A proline on a helix of the target, a lysozyme from an uncultured Caudovirales phage, lies among leucine and alanine residues, forming a nonpolar patch with charged neighbours. A 93-residue minibinder lays two helices against this site. Every structure and binding effect described here is computed, not measured.

Target: MSDWLDLAIPLVASFEGCQKKRDGLVYPYLDTLAKPPVWTRGYGRTYGITEGSPGITPDEARRELGAGLSAYAVKCLKLAPALATRPECLAAVVSWSWNCGIGALRVSRLRTAINGEKWETAQTLLKKPRTAGGVEYLGLVRRREAEAALFERGIKNG

Starting binder: MNLKDFMSDEELEDFEEIVEIQFKNIEEMVEELKKEGKSKSKEELKKEVKKMYKRYGRQLKIVLKATGHSMAIEIAFELLKKLLKKDLKEISQ

Modelled complex:
């Protein structure tokens, strides 16, 4: 299980960014793109975060990311147990679900393909462009490609 | 063994949700096998379903261990056996 986490943290951190750094600490900010707006800290943590939440070090932010990704991995494994023996695939799907939401995985053809061990089909589905507000973004395309490349390693290594 | 004696209400709800998800996954996989096996004999389809259940059981065991539900593995396998019997009976009809 920890093998997947060592892969997932750098992948997610490279795309999520770590906002509101000041004097070597990471502070809460209000994410106004969320509806409703939500207080956020570090690499997208919202649970338990308020305006008054303390600043944390970058290392603490990465550890919080690891804890959050671990919780997401549990959700992903419940939906798609075939990921349990393929750490690269698990890491890729956790990154995808972190970005798209666990609900998106739950209703997706991606989940169905993984459960049926249709691995090449799953990789193709994972690569699909991601839009925001109906607009395709190069940052999302690049993220999907990175996730798909990691997923491919799990196909070859499994 | 009664899992309520060993679990908080929250832990029991989590386990019940896991069971429901697995039933849905199995239902989907069996339906996919039936679609792919329209030209197969009933006996060939039954063999494929048994194979899928064996694979899924191994994967589920790993997940239950990894998620802190090791005590539920035997119960999960008994449920898988019952589901397998039901699916095989339905294919025979």
């Amino acid at each position: 299980m920890s093998d997947w986490l060592d892969l997932a943290i750098p992948l997610v951190a490279s795309f999520e960014g770590c906002q509101k750094k000041r004097d070597g600490l990471v502070y809460p900010y209000l994410d106004t793109l969320a509806k409703p707006p939500v207080w956020t800290r570090g690499y997208g943590r919202t649970y338990g975060i308020t305006e008054g939440s303390p600043g944390i070090t970058p290392d603490e932010a990465r550890r919080e990311l690891g804890a959050g990704l671990s919780a997401y991995a549990v959700k992903c494994l419940k939906l798609a147990p075939a990921l349990a023996t393929r750490p690269e695939c698990l890491a890729a799907v956790v990154s995808w679900s972190w970005n798209c939401g666990i609900g998106a995985l739950r209703v997706s053809r991606l989940r169905t393909a993984i459960n049926g061990e249709k691995w090449e089909t799953a990789q193709t589905l994972l690569k699909k462009p991601r839009t925001a507000g109906g607009v395709e973004y190069l940052g999302l395309v690049r993220r999907r490609e990175a996730e798909a490349a990691l997923f491919e390693r799990g196909i070859k290594n499994g | 063994m009664n899992l309520k004696d060993f679990m908080s209400d929250e832990e029991l709800e989590d386990f019940e949700e896991i069971v429901e998800i697995q039933f849905k996954n199995i239902e989907e996989m069996v339906e996919e096998l039936k679609k792919e096996g329209k030209s197969k004999s009933k006996e060939e389809l039954k063999k494929e379903v048994k194979k899928m259940y064996k694979r899924y059981g191994r994967q589920l065991k790993i997940v239950l261990k990894a998620t802190g539900h090791s005590m539920a593995i035997e119960i999960a396998f008994e449920l898988l056996k019952k589901l397998l019997k039901k699916d095989l009976k339905e294919i025979s009809q």

At the start, binder helix 2 covers that proline, P81, with Y56, Q59 and V63, while its R55 pairs with target E117. Binder helix 1 runs past target K78, L79, R111, N115 and K118.

## Mutant 1: N25L and R55K

With N25L and R55K together, predicted affinity is much lower. In the starting binder, N25 on helix 1 hydrogen-bonds to target R111, N115 and the L79 backbone, and R55 on helix 2 holds target E117 and the N115 backbone. The mutant cannot be placed reliably. Lost polar bonds are a plausible cause, but the two changes cannot be separated.

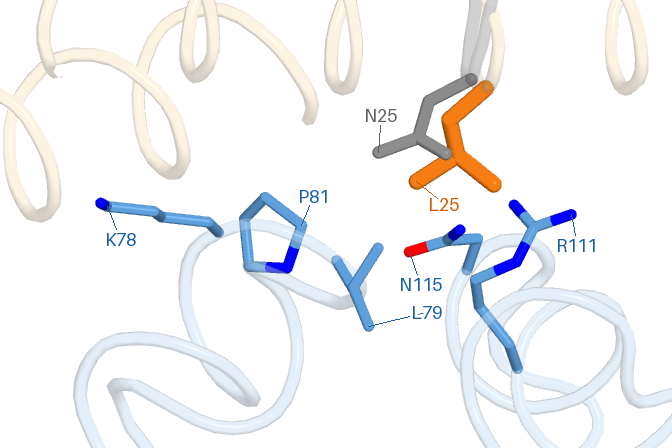
N25L laid onto the earlier pose, with the old side chain gray, the new one orange and target K78, L79, P81, R111 and N115 blue. Throughout, dashed lines are the polar contacts of just the one model drawn; a bond that most other predictions lack is treated as absent in the text.

## Mutant 2: V63L

V63L leaves computed binding about level and is not kept. Valine on helix 2 rests against target L77 and P81, whereas leucine meets L77 and K78. The longer side chain seems to trade one contact for another of similar worth.

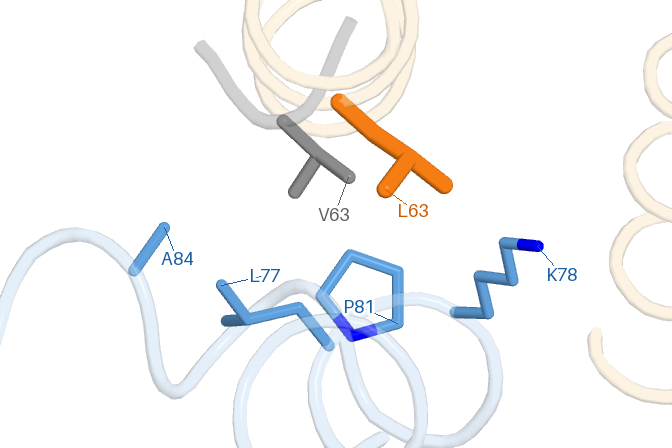
V63L beside target L77, K78, P81 and A84.

## Mutant 3: T67Y

The T67Y mutant is a far poorer predicted binder. Threonine on helix 2 only grazes target V74, and with tyrosine no dependable complex emerges. The ring may be too bulky here, though there are no new contacts to confirm it.

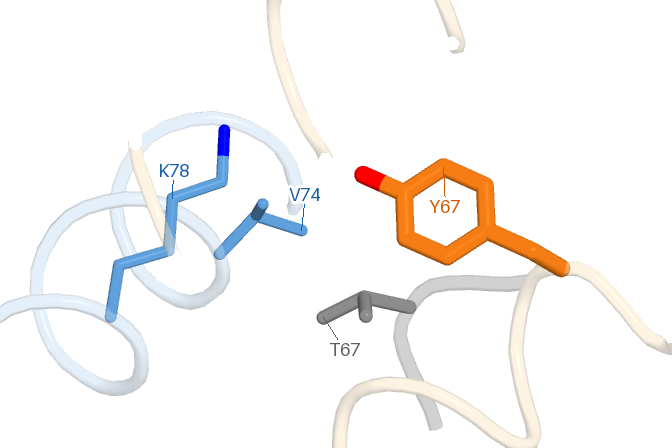
T67Y superimposed on the earlier pose, near target V74 and K78.

## Mutant 4: N25M

Predicted affinity hardly moves with N25M, so asparagine stays. Methionine gives up the hydrogen bonds and lies against target P81 and N115. Along helix 1, Q22 shifts from the target's K78 backbone to P81 and E32 gains a salt bridge to target K118, while I21 and E28 let go of target L79 and R111, respectively. Gains and losses appear to cancel.

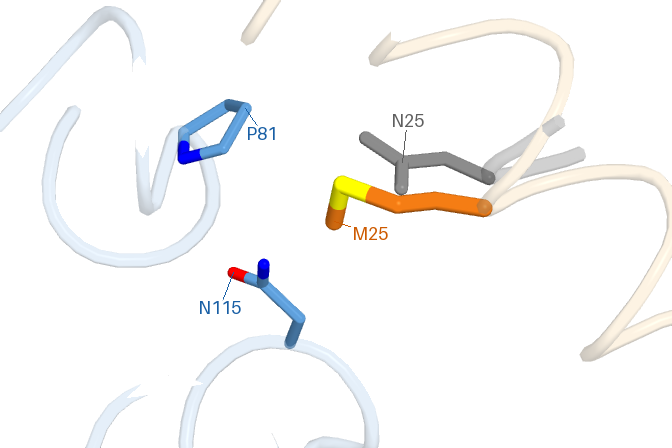
N25M with target P81 and N115, the old binder laid onto the new pose.

## Mutant 5: I21A and E36D

Together, I21A and E36D are predicted to impair binding severely. Both sit on helix 1, where I21 touches target L79 and E36 forms a salt bridge with target K118. Shorter side chains might fall short of either partner, but the mutant's placement is uncertain and neither change is tested alone.

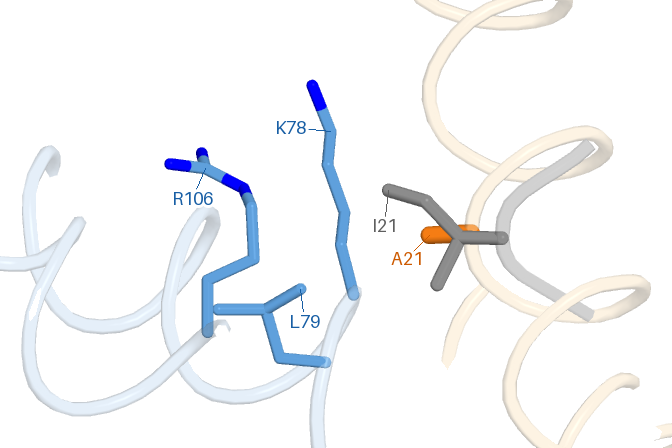
I21A with target K78, L79 and R106.

## Mutant 6: R55H

Computed binding goes down sharply with R55H, and the starting binder remains the best design so far. The model finds no convincing arrangement for this mutant. Histidine is shorter than arginine and mostly neutral, so it probably cannot replace the salt bridge to target E117 or reach the N115 backbone.

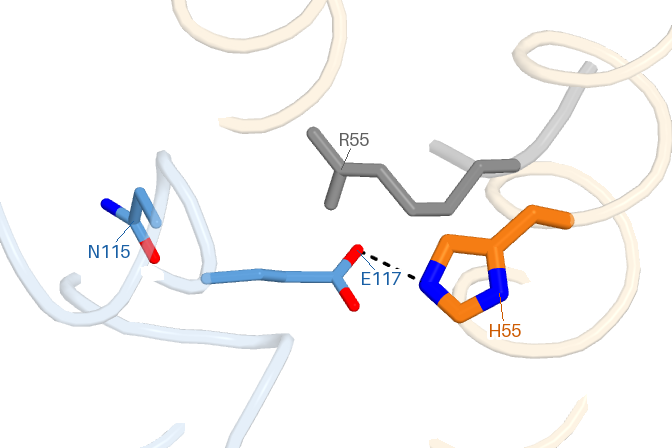
R55H next to target N115 and E117.

## Mutant 7: E32M and A66F

Combining E32M and A66F gives a far better predicted binder, which becomes the best design so far. Neither original residue has a stable partner on the target. Now M32 on helix 1 lies against target T112, G116 and K118, and F66 on helix 2 covers target V74 and L77. Binder E28 also gains a hydrogen bond to target T112. Burying more nonpolar surface likely helps, though each change's share is unknown.

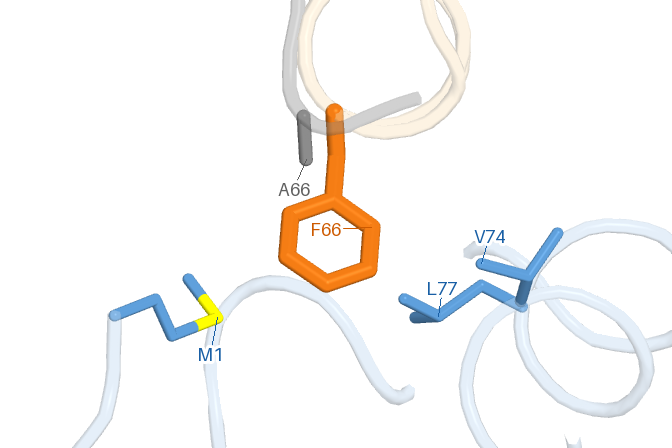
A66F with target M1, V74 and L77.

## Mutant 8: I21Y and E28L

Adding I21Y and E28L makes the design far inferior by the score, and both are dropped. Beforehand, on helix 1, I21 touches target L79, while E28 pairs with target R111 and hydrogen-bonds to T112. Afterwards the binder has no trustworthy position. Tyrosine may crowd the interface, and leucine cannot make glutamate's polar bonds; either could be responsible.

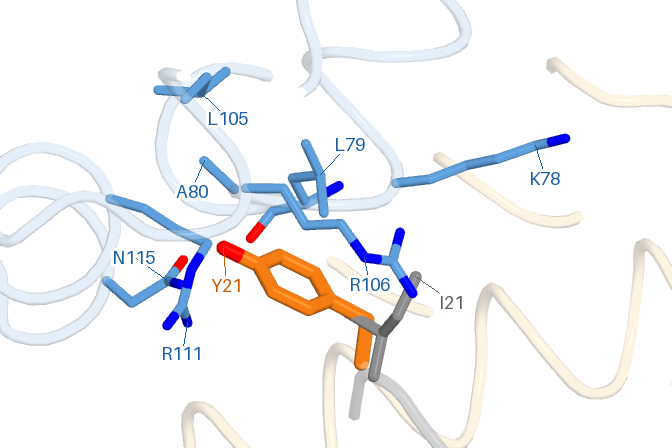
I21Y overlaid on the earlier pose, among target K78, L79, A80, L105, R106, R111 and N115.

## Mutant 9: Y56K

With Y56K, predicted affinity is much higher, and the change joins M32 and F66 in the best design so far. Tyrosine on helix 2 leans on target P81; lysine instead forms a salt bridge with target E117 and a hydrogen bond to the N115 backbone. A flexible, positive side chain seems well matched to these oxygen atoms.

Helix 1 adjusts too. Its I21 and Q22 now meet target P81 and its M29 meets target G116, while I21, Q22 and N25 lose their earlier links to target L79 or the K78 backbone.

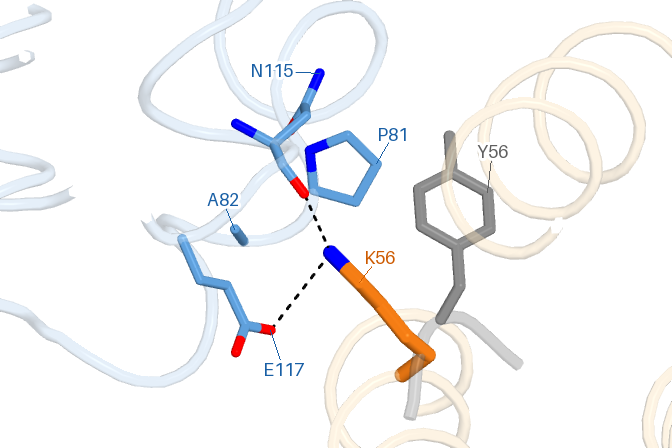
Y56K with target P81, A82, N115 and E117.

## Mutant 10: N25M and G57K

N25M paired with G57K sends computed binding down steeply, and neither is kept. Binder N25, which by now simply rests on target N115, becomes a methionine touching P81 as well. Position 57 on helix 2 has no lasting target contact either way. Binder I62 and F66 pick up target T85 and W4, but binder M29, K56 and Q59 lose target G116, the N115 backbone and P81, respectively. Those losses may outweigh the gains.

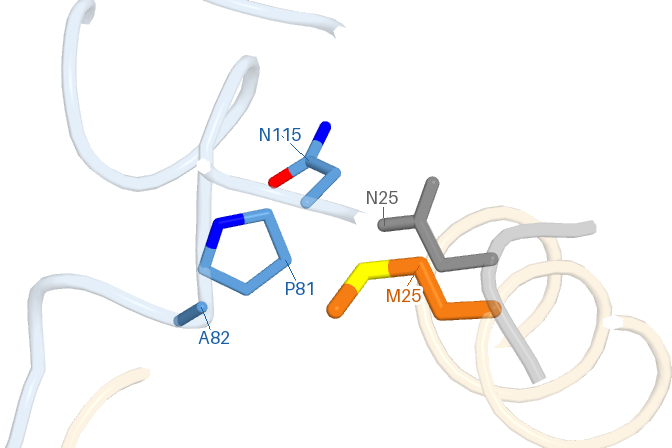
N25M near target P81, A82 and N115.

## Mutant 11: F23E

F23E is predicted to impair binding greatly and is discarded. Neither residue at this helix 1 position engages the target consistently, so contacts do not explain the result. Replacing an aromatic ring with a charge might disturb the binder's own fold.

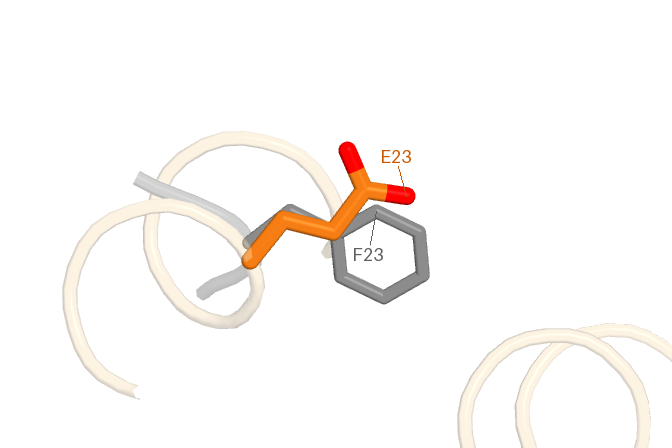
F23E, with no target residue close enough to draw.

## Mutant 12: N25M

Made alone on the best design so far, N25M yields a much poorer predicted binder and is set aside. Asparagine and methionine both lie against target N115, leaving the cause unclear. The same change is neutral in mutant 4, so its effect evidently depends on the surrounding design, and it may suffice to explain mutant 10.

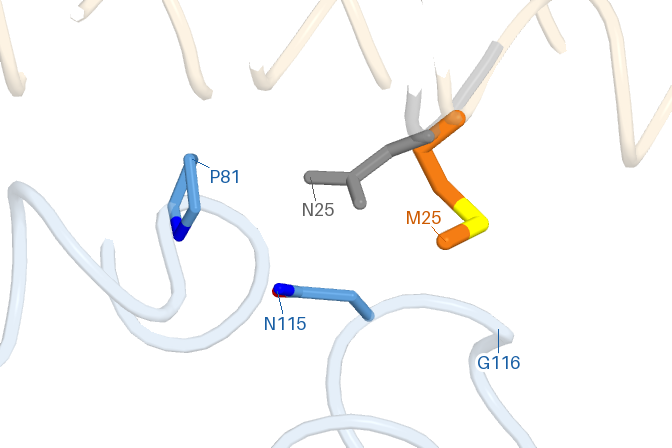
N25M alongside target P81, N115 and G116.

## Mutant 13: E28S

By the score, E28S is neither superior nor inferior, and glutamate is retained. Although E28 pairs with target R111 in earlier designs, it has no persistent partner in this one, and neither does serine. There is apparently little left to lose.

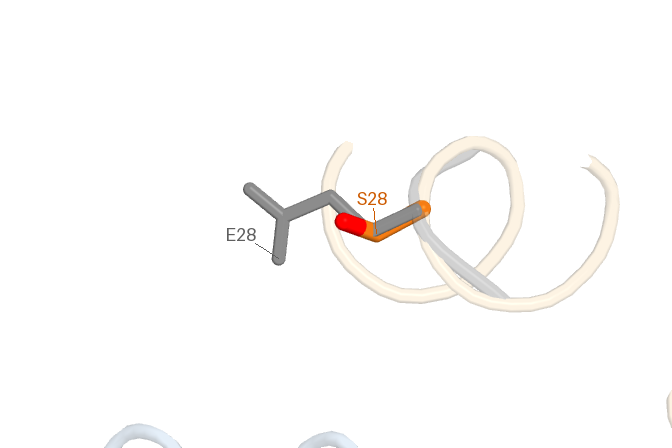
E28S, with no target residue within drawing range.

## Mutant 14: R58Q

Computed binding is essentially unchanged by R58Q, which is not carried forward. Arginine on helix 2 sits against target T85, while glutamine only brushes it. This contact, which involves no salt bridge, seems to contribute little.

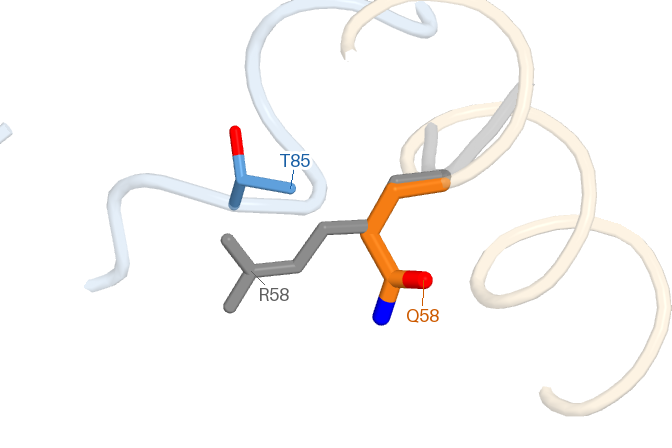
R58Q beside target T85.

## Mutant 15: M32Y and K56R

Predicted affinity is far lower with M32Y and K56R, so neither is adopted. At this stage binder M32 only skims target G116 and K118, and tyrosine skims K118 alone. Binder R56 keeps the hydrogen bond to the target's N115 backbone but lacks lysine's salt bridge to E117. That loss suggests geometry matters as well as charge, although the tyrosine could also contribute.

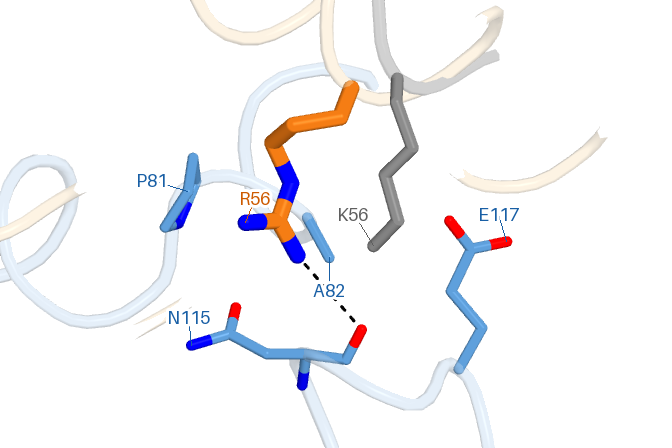
K56R with target P81, A82, N115 and E117.

## What the predictions favor

The best design overall is mutant 9, carrying E32M, Y56K and A66F. It is a far better predicted binder than the start, and its interface is modelled with confidence.

Final binder: MNLKDFMSDEELEDFEEIVEIQFKNIEEMVEMLKKEGKSKSKEELKKEVKKMYKRKGRQLKIVLKFTGHSMAIEIAFELLKKLLKKDLKEISQ

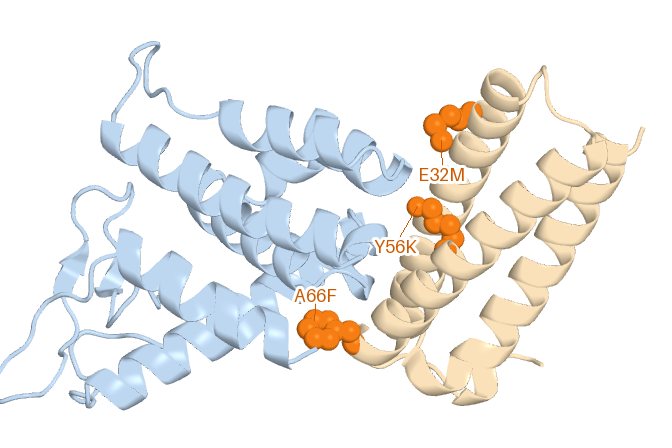
The whole final complex, with the target pale blue, the binder pale orange and side chains that differ from the start as orange spheres.

The predictions favor positive side chains that reach target E117: arginine at binder position 55 and lysine at 56, supported by a hydrogen bond from Q59. Next to these, they favor nonpolar cover from binder I62, V63 and F66 over target M1, A73, V74, L77, P81 and A84. Phenylalanine at 66 and methionine at 32 are supported only as a pair, though F66 keeps the firmer contacts in the final model.

On helix 1, acidic D14 and nonpolar I18 hold target K78, binder I21 and Q22 meet target P81, and binder N25 and M29 lie along target N115 to E117. Of these, only N25 is tested alone, and the final design prefers it to methionine. Binder positions 28, 58 and 63 tolerate serine, glutamine and leucine, respectively, where tried.

The predictions argue against histidine at 55, tyrosine at 67 and glutamate at 23, even though position 23 lies off the interface. Paired changes also suggest caution about shrinking or enlarging I21, or assuming that arginine can stand in for lysine at 56.